Our target is a DUF3822 family protein from Chryseobacterium.

Target sequence: MKLVNIKISRYPNPVSGIKLYENNNIIIILYNPVDYVLDGINIINKKYIKVIEEEKEDVLKLDILNYKVSSGNYFLEYDNFTEIHDIIKYFYVQKSKLIEIGLESSSYSLIGNILKLNEKSFILNLLSTKAKFIKEERIDYDKIRILSFNNDYLNAFEYYLENIK

Starting binder: MTFEEAKEVFREQIEKSEDDPKVFSFRGMRELFREVVRELGGSGAAERAIRALAQVLREAAEE

Predicted starting complex, target first:
Amino acid sequence: MKLVNIKISRYPNPVSGIKLYENNNIIIILYNPVDYVLDGINIINKKYIKVIEEEKEDVLKLDILNYKVSSGNYFLEYDNFTEIHDIIKYFYVQKSKLIEIGLESSSYSLIGNILKLNEKSFILNLLSTKAKFIKEERIDYDKIRILSFNNDYLNAFEYYLENIK
Amino acid sequence: MTFEEAKEVFREQIEKSEDDPKVFSFRGMRELFREVVRELGGSGAAERAIRALAQVLREAAEE
């Protein structure tokens, strides 16, 4: 498995992770935010990638991360994911799951669940940092630079919404 | 760091937050969450951080 560092246009910091899948449109990584941590899935739209660099020199880090991947249950269904639209469609069916969406601005992201699919856009049920659904936001598929899901932070909100609220 | 200390850290950040994520970004909260996981430490730290944040969200909703 390869550790990659991905520079996304307009995003000041690269996104790092273990490459799980790649096609002409998207790359899917198991996110490596820091050190030996693996935390959720990032799907990056290749349209906005400036550079991808493979990490080859930190053998210990690679060995530890590979051990974690081999020991973990990272069951993902890549077969139906050709482009961003397919991931959004998948999460439309998974109504209790939250996604985090990165657009043009690196200064914010949007979190929510999918309410409606249209041909070129979808409607996000927009979540606040206090876990309140505050509005419906229209998002064009082709503007999405990065999608994030199944990380510990999002799992906290999902846990709250399903079990405590 | 204890469970109650983790809750206090999350509570302070949530009290500063605003509803509009374009004005008050999730980025700071995600970074804080990761730091809390690290400070809790040990096996199950992420699960404890998840439960701590969820309890704080419930408390904020009850106010």

Every structure and binding effect here is computed, and none has been measured.

We begin with the binder replacements Glu18Lys + Lys22Arg + Phe26Met + Met29Leu, and the model expects binding to fall sharply. The binder's Phe26, in helix 2, nestles among the target's Ile111, Leu127, Ser128, Thr129, Tyr153 and Phe157. Methionine loses Leu127 and reaches Tyr153 through a backbone hydrogen bond, while the other changes preserve their contacts. The missing ring may matter, but we can't isolate it.

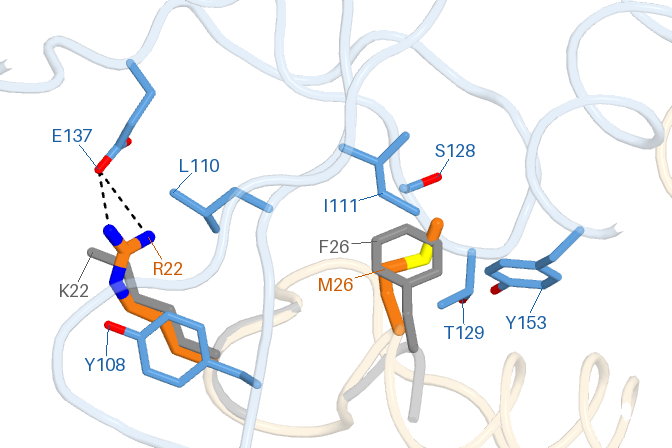
Phe26Met and Lys22Arg near the target's Tyr108, Ile111 and Tyr153, with old side chains gray, new ones orange and target residues blue. Only one of the repeated predictions is pictured each time, with dashes for its possible hydrogen bonds; the text counts only contacts that most of the models share.

The bottom line on Pro21Leu + Phe33Met + Ala54Val + Leu57Arg is much poorer predicted binding. The model cannot place this variant reliably, so we have only the old contacts. Leu57, in binder helix 3, lies against the target's Lys130, Ala131, Phe157 and Tyr160, plausibly an awkward home for arginine's charge.

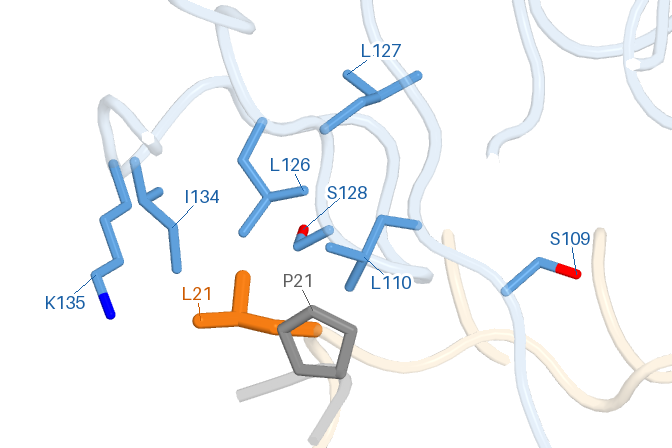
Pro21Leu beside the target's Leu126, Ile134 and Lys135.

The combination Glu18Leu + Lys22Pro + Phe26Arg + Arg51Lys greatly reduces predicted affinity. Arg26 abandons phenylalanine's pocket for the target's Tyr108, Pro22 lacks lysine's salt bridge to target Glu137, and the whole binder shifts. That largely nonpolar pocket may be reluctant to bury a charge.

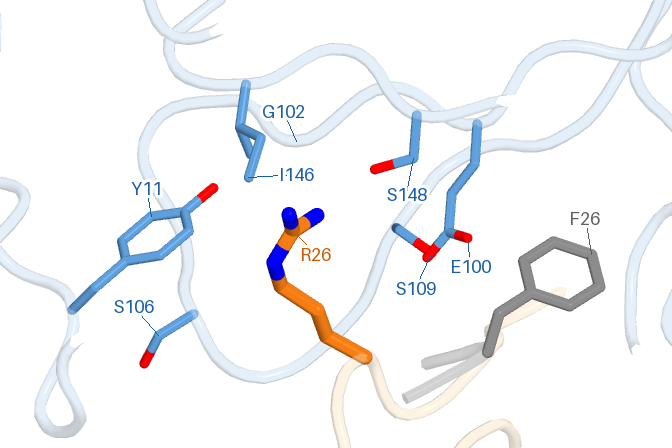
Phe26Arg near the target's Glu100, Ser109 and Ile146, with the old binder laid onto the new pose.

Now, when it comes to Phe26Thr alone, modelled binding gets worse. Threonine hydrogen-bonds to the target's Ser109 and still touches Ile111, but loses the rest of the pocket. It is probably too short for those new bonds to repay the loss.

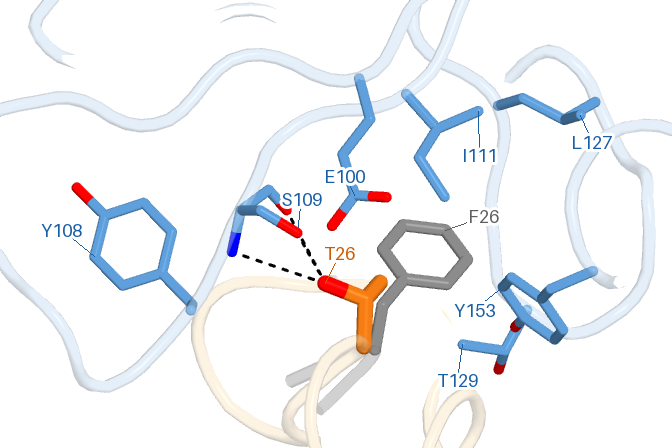
Phe26Thr among the target's Ser109, Ile111 and Tyr153.

Ile14Met + Pro21Thr + Arg27Gln + Arg34Gln is predicted to strongly disfavor complex formation. Gln34 finds a hydrogen bond to the target's Asp39, but Thr21 gives up proline's contact with target Leu126. The binder moves, and its Lys22 loses its salt bridge. Proline may have been bracing this binder loop.

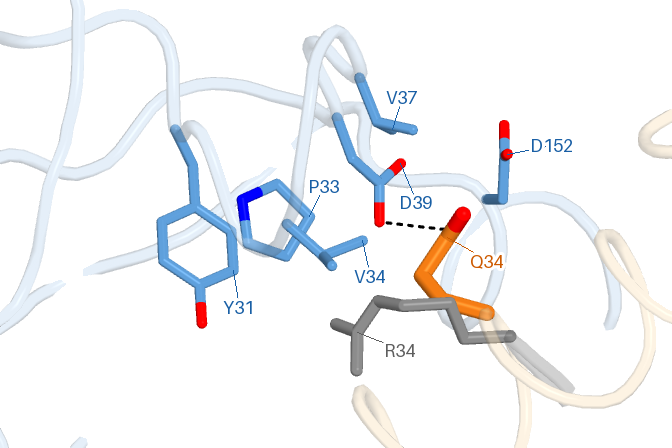
Arg34Gln near the target's Pro33 and Asp39.

With Arg30Ile + Ile50Leu + Leu53Thr + Leu57Glu, predicted target engagement drops far below the running best, and no dependable pose emerges. Isoleucine cannot keep Arg30's salt bridge to the target's Glu100. Helix 3 also turns polar where it faced the target's Tyr153, Ala156 and Phe157, and either change could be costly.

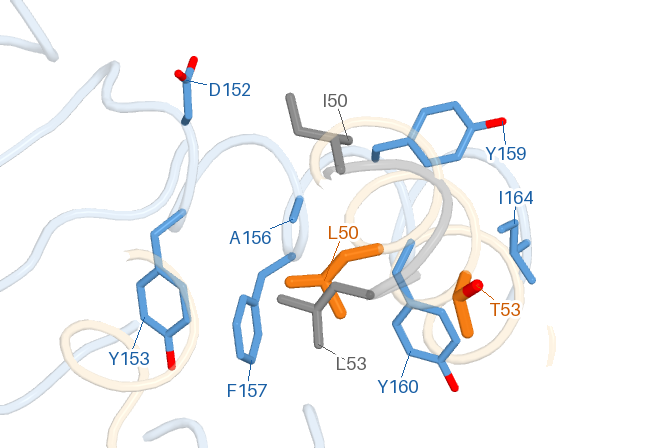
Ile50Leu and Leu53Thr, laid onto the earlier pose, by the target's Tyr153, Ala156 and Tyr159.

For Arg58Tyr, the model expects binding to fall steeply, and it cannot settle on a pose. Arginine lies along the target's Tyr160 and Ile164. Perhaps a rigid ring cannot follow that surface as a flexible chain does.

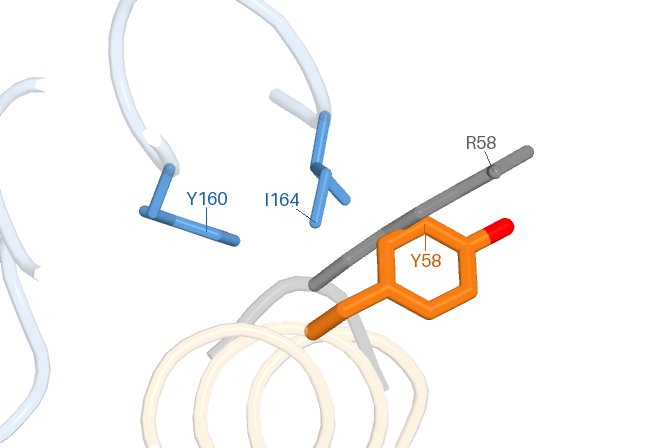
Arg58Tyr next to the target's Tyr160 and Ile164.

The verdict on Leu57Val is far poorer predicted binding, with the placement again uncertain. Valine is still hydrophobic, but shorter and branched near the backbone, so it probably falls short of the target's Phe157 and Tyr160.

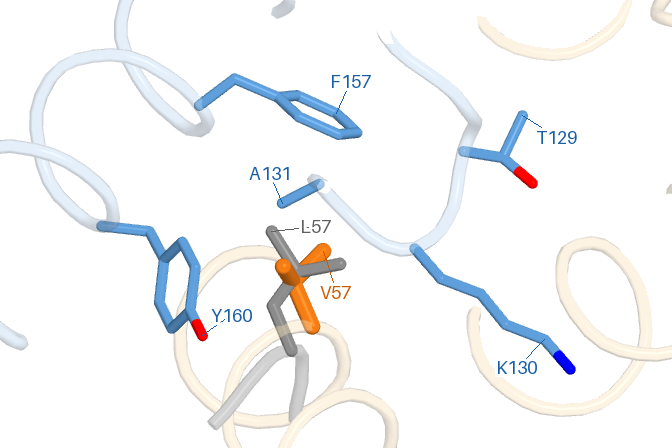
Leu57Val facing the target's Ala131, Phe157 and Tyr160.

The set Met29Gln + Arg30Met + Phe33Leu + Leu53Met greatly lowers computed affinity and yields no trustworthy complex. All the original residues touch the target's Tyr153, and Arg30 also pairs with target Glu100. Remodelling that whole patch may be too much.

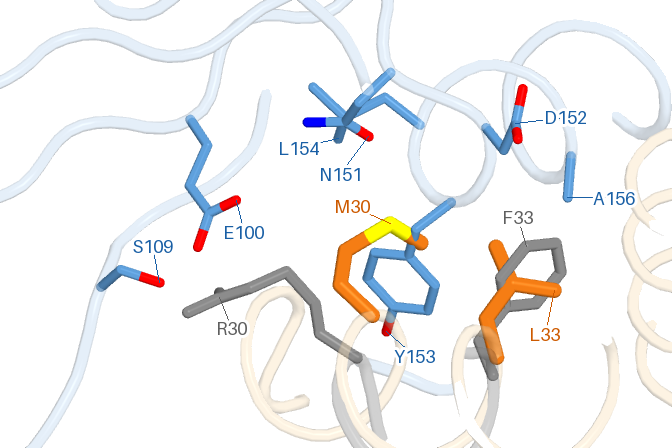
Arg30Met and Phe33Leu, laid onto the earlier pose, near the target's Glu100, Asp152 and Tyr153.

When it comes to Leu57Phe, modelled binding gets much better. Phenylalanine keeps leucine's target partners, Lys130, Ala131, Phe157 and Tyr160, and elsewhere the binder picks up contacts with target Leu110, Thr129 and Ile134. Given the valine result, we can infer that this site rewards a large nonpolar surface. This becomes the running best, and we carry Phe57 forward.

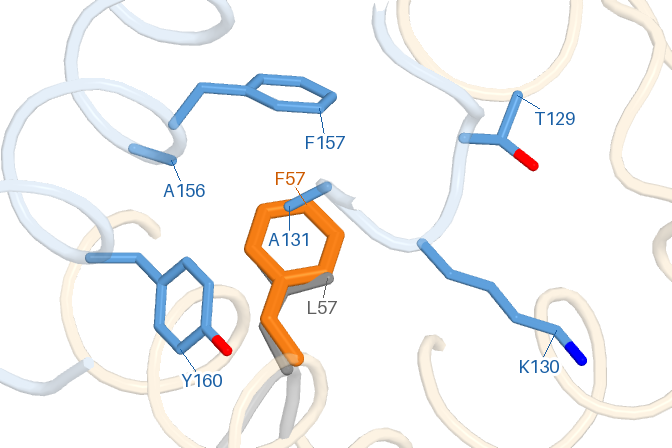
Leu57Phe among the target's Lys130, Ala131, Phe157 and Tyr160.

Ala54Met is predicted to weigh heavily against complex formation, leaving the pose unresolved. Alanine sits against the target's Tyr159 and Tyr160, where a longer side chain likely pushes the helices apart.

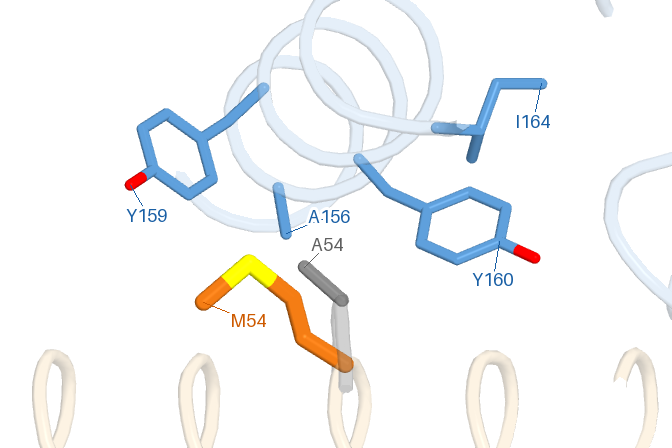
Ala54Met beside the target's Tyr159 and Tyr160.

Under Asp19Leu, computed engagement is greatly reduced, with no reliable placement. In the running best, this helix 1 aspartate forms a salt bridge with the target's Lys132 and touches Ile134. Leucine cannot pair with a charge, which may explain the drop.

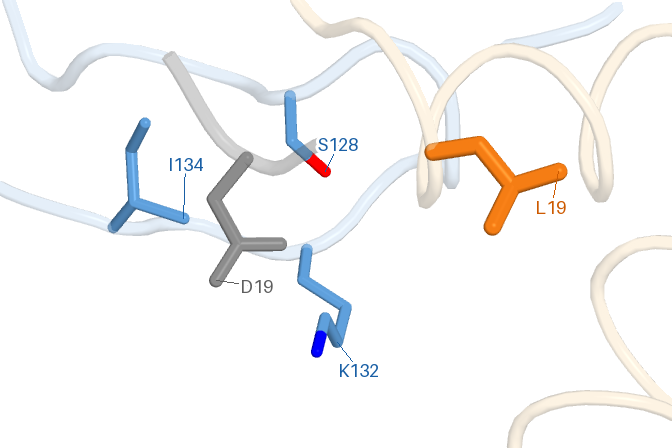
Asp19Leu, laid onto the earlier pose, near the target's Lys132 and Ile134.

For Arg30Glu + Leu53Arg + Ala54Tyr + Arg58Val, the model expects a large fall in binding and offers no firm pose. On the old geometry, Glu30 would face a like charge in the target's Glu100, Arg53 would bury a charge, and Tyr54 would crowd alanine's spot. This round cannot separate those suspects.

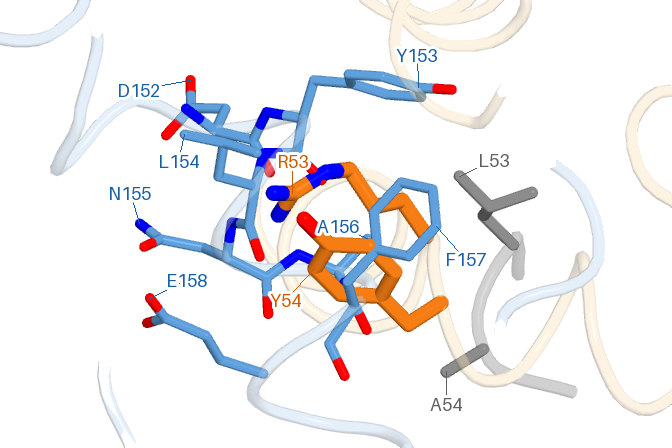
Ala54Tyr and Leu53Arg, laid onto the earlier pose, by the target's Tyr153, Ala156 and Phe157.

The bottom line on Glu18Leu by itself is much weaker predicted binding. Both side chains only graze the target's Thr129, so the local contacts don't explain it. Farther away, the binder's Ser25, Phe26 and Met29 each lose some contact.

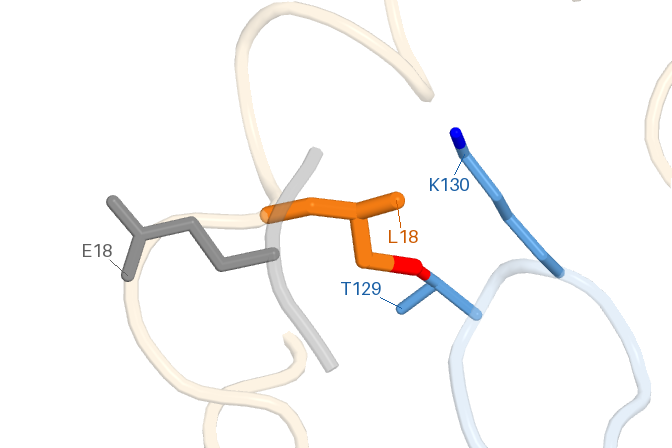
Glu18Leu near the target's Thr129 and Lys130.

The Lys22Phe replacement sharply reduces predicted affinity. The ring keeps the target's Tyr108 and adds Leu110, but forfeits the salt bridge to Glu137, and nearby binder residues lose contacts too. The extra nonpolar contact apparently doesn't compensate in this loop.

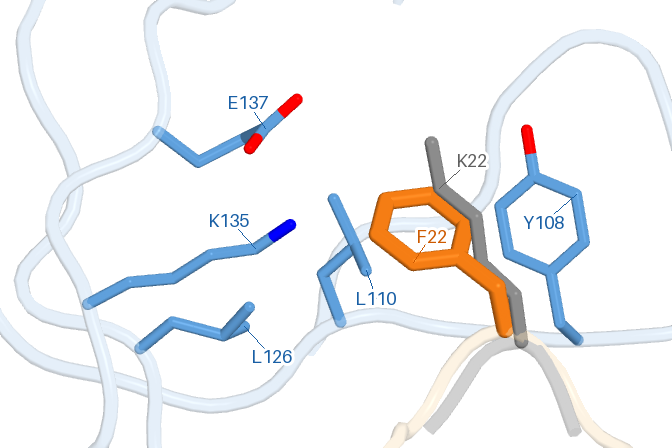
Lys22Phe among the target's Tyr108, Leu110 and Glu137.

Now, with Val23Gly + Phe26Gln + Arg27Val + Ala60Ile, modelled binding gets better. Gln26 stays against the target's Ile111, Thr129 and Tyr153. It also hydrogen-bonds to Tyr153 and the backbone of Leu127 and Ser128, while its own backbone pairs with that of Ser109. Being neutral and longer than threonine, it may suit the pocket's polar groups.

Val27 trades arginine's hydrogen bond to target Ser106 for a place against Ser107, Tyr108 and Ser109. Ile60 reaches the target's Lys130, and Gly23 just brushes Thr129. The binder's Glu18 now pairs with Lys130, although its Lys22 loses Glu137. No one replacement can take the credit, and all four join the running best.

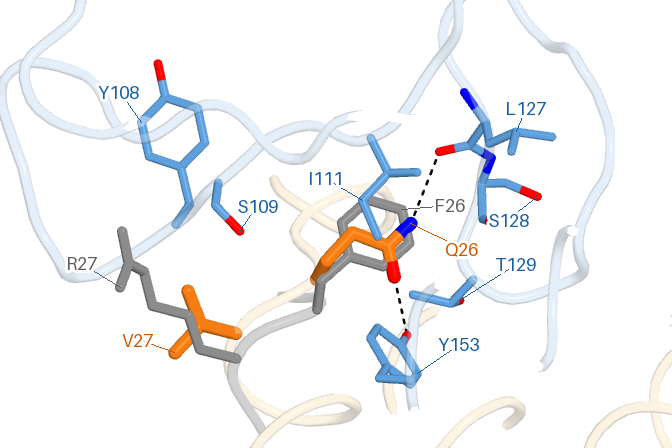
Phe26Gln and Arg27Val near the target's Tyr108, Ser109, Leu127 and Tyr153.

Phe33Ile is predicted to leave complex formation about where it was. Isoleucine meets the same target residues, Asp152 and Tyr153, suggesting that nonpolar bulk is enough here. We keep Phe33.

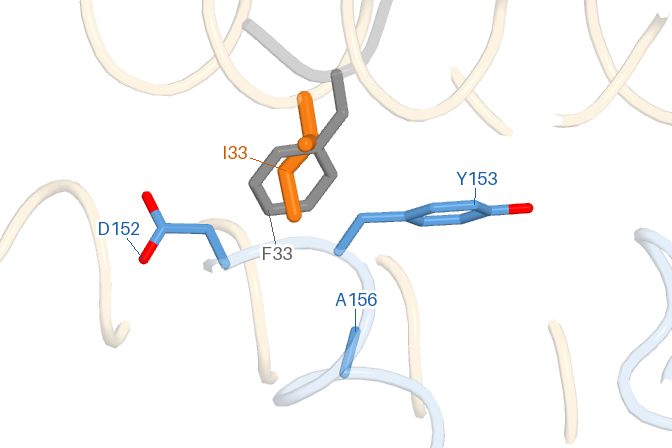
Phe33Ile against the target's Asp152 and Tyr153.

The best design overall therefore carries Val23Gly + Phe26Gln + Arg27Val + Leu57Phe + Ala60Ile. It is predicted to bind far better than the starting binder, with a confidently modelled interface.

Final binder: MTFEEAKEVFREQIEKSEDDPKGFSQVGMRELFREVVRELGGSGAAERAIRALAQVFREIAEE

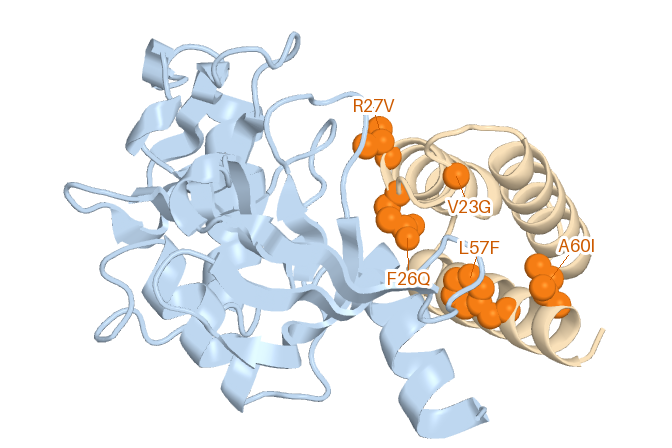
The whole final complex, with the target pale blue, the binder pale orange and side chains that differ from the start as orange spheres.

So what does this target want? The predictions favor a nonpolar face on binder helix 3, with Ile50 and Leu53 against the target helix around Ala156. The clearest gain is a large aromatic at binder position 57, beside the target's Phe157 and Tyr160. Binder position 54 does best as a small alanine, and 58 as arginine rather than tyrosine.

In helix 2, they favor a binder residue 26 that spans its pocket: phenylalanine, or a hydrogen-bonding glutamine in the company of Gly23, Val27 and Ile60. Binder position 33 accepts phenylalanine or isoleucine, and Arg30 complements the target's Glu100.

The predictions argue against shortening position 57, enlarging 54, or making the binder's Glu18, Asp19 or Lys22 hydrophobic. They also disfavor new charges at 26, 53 and 57, though that evidence comes only from combined replacements.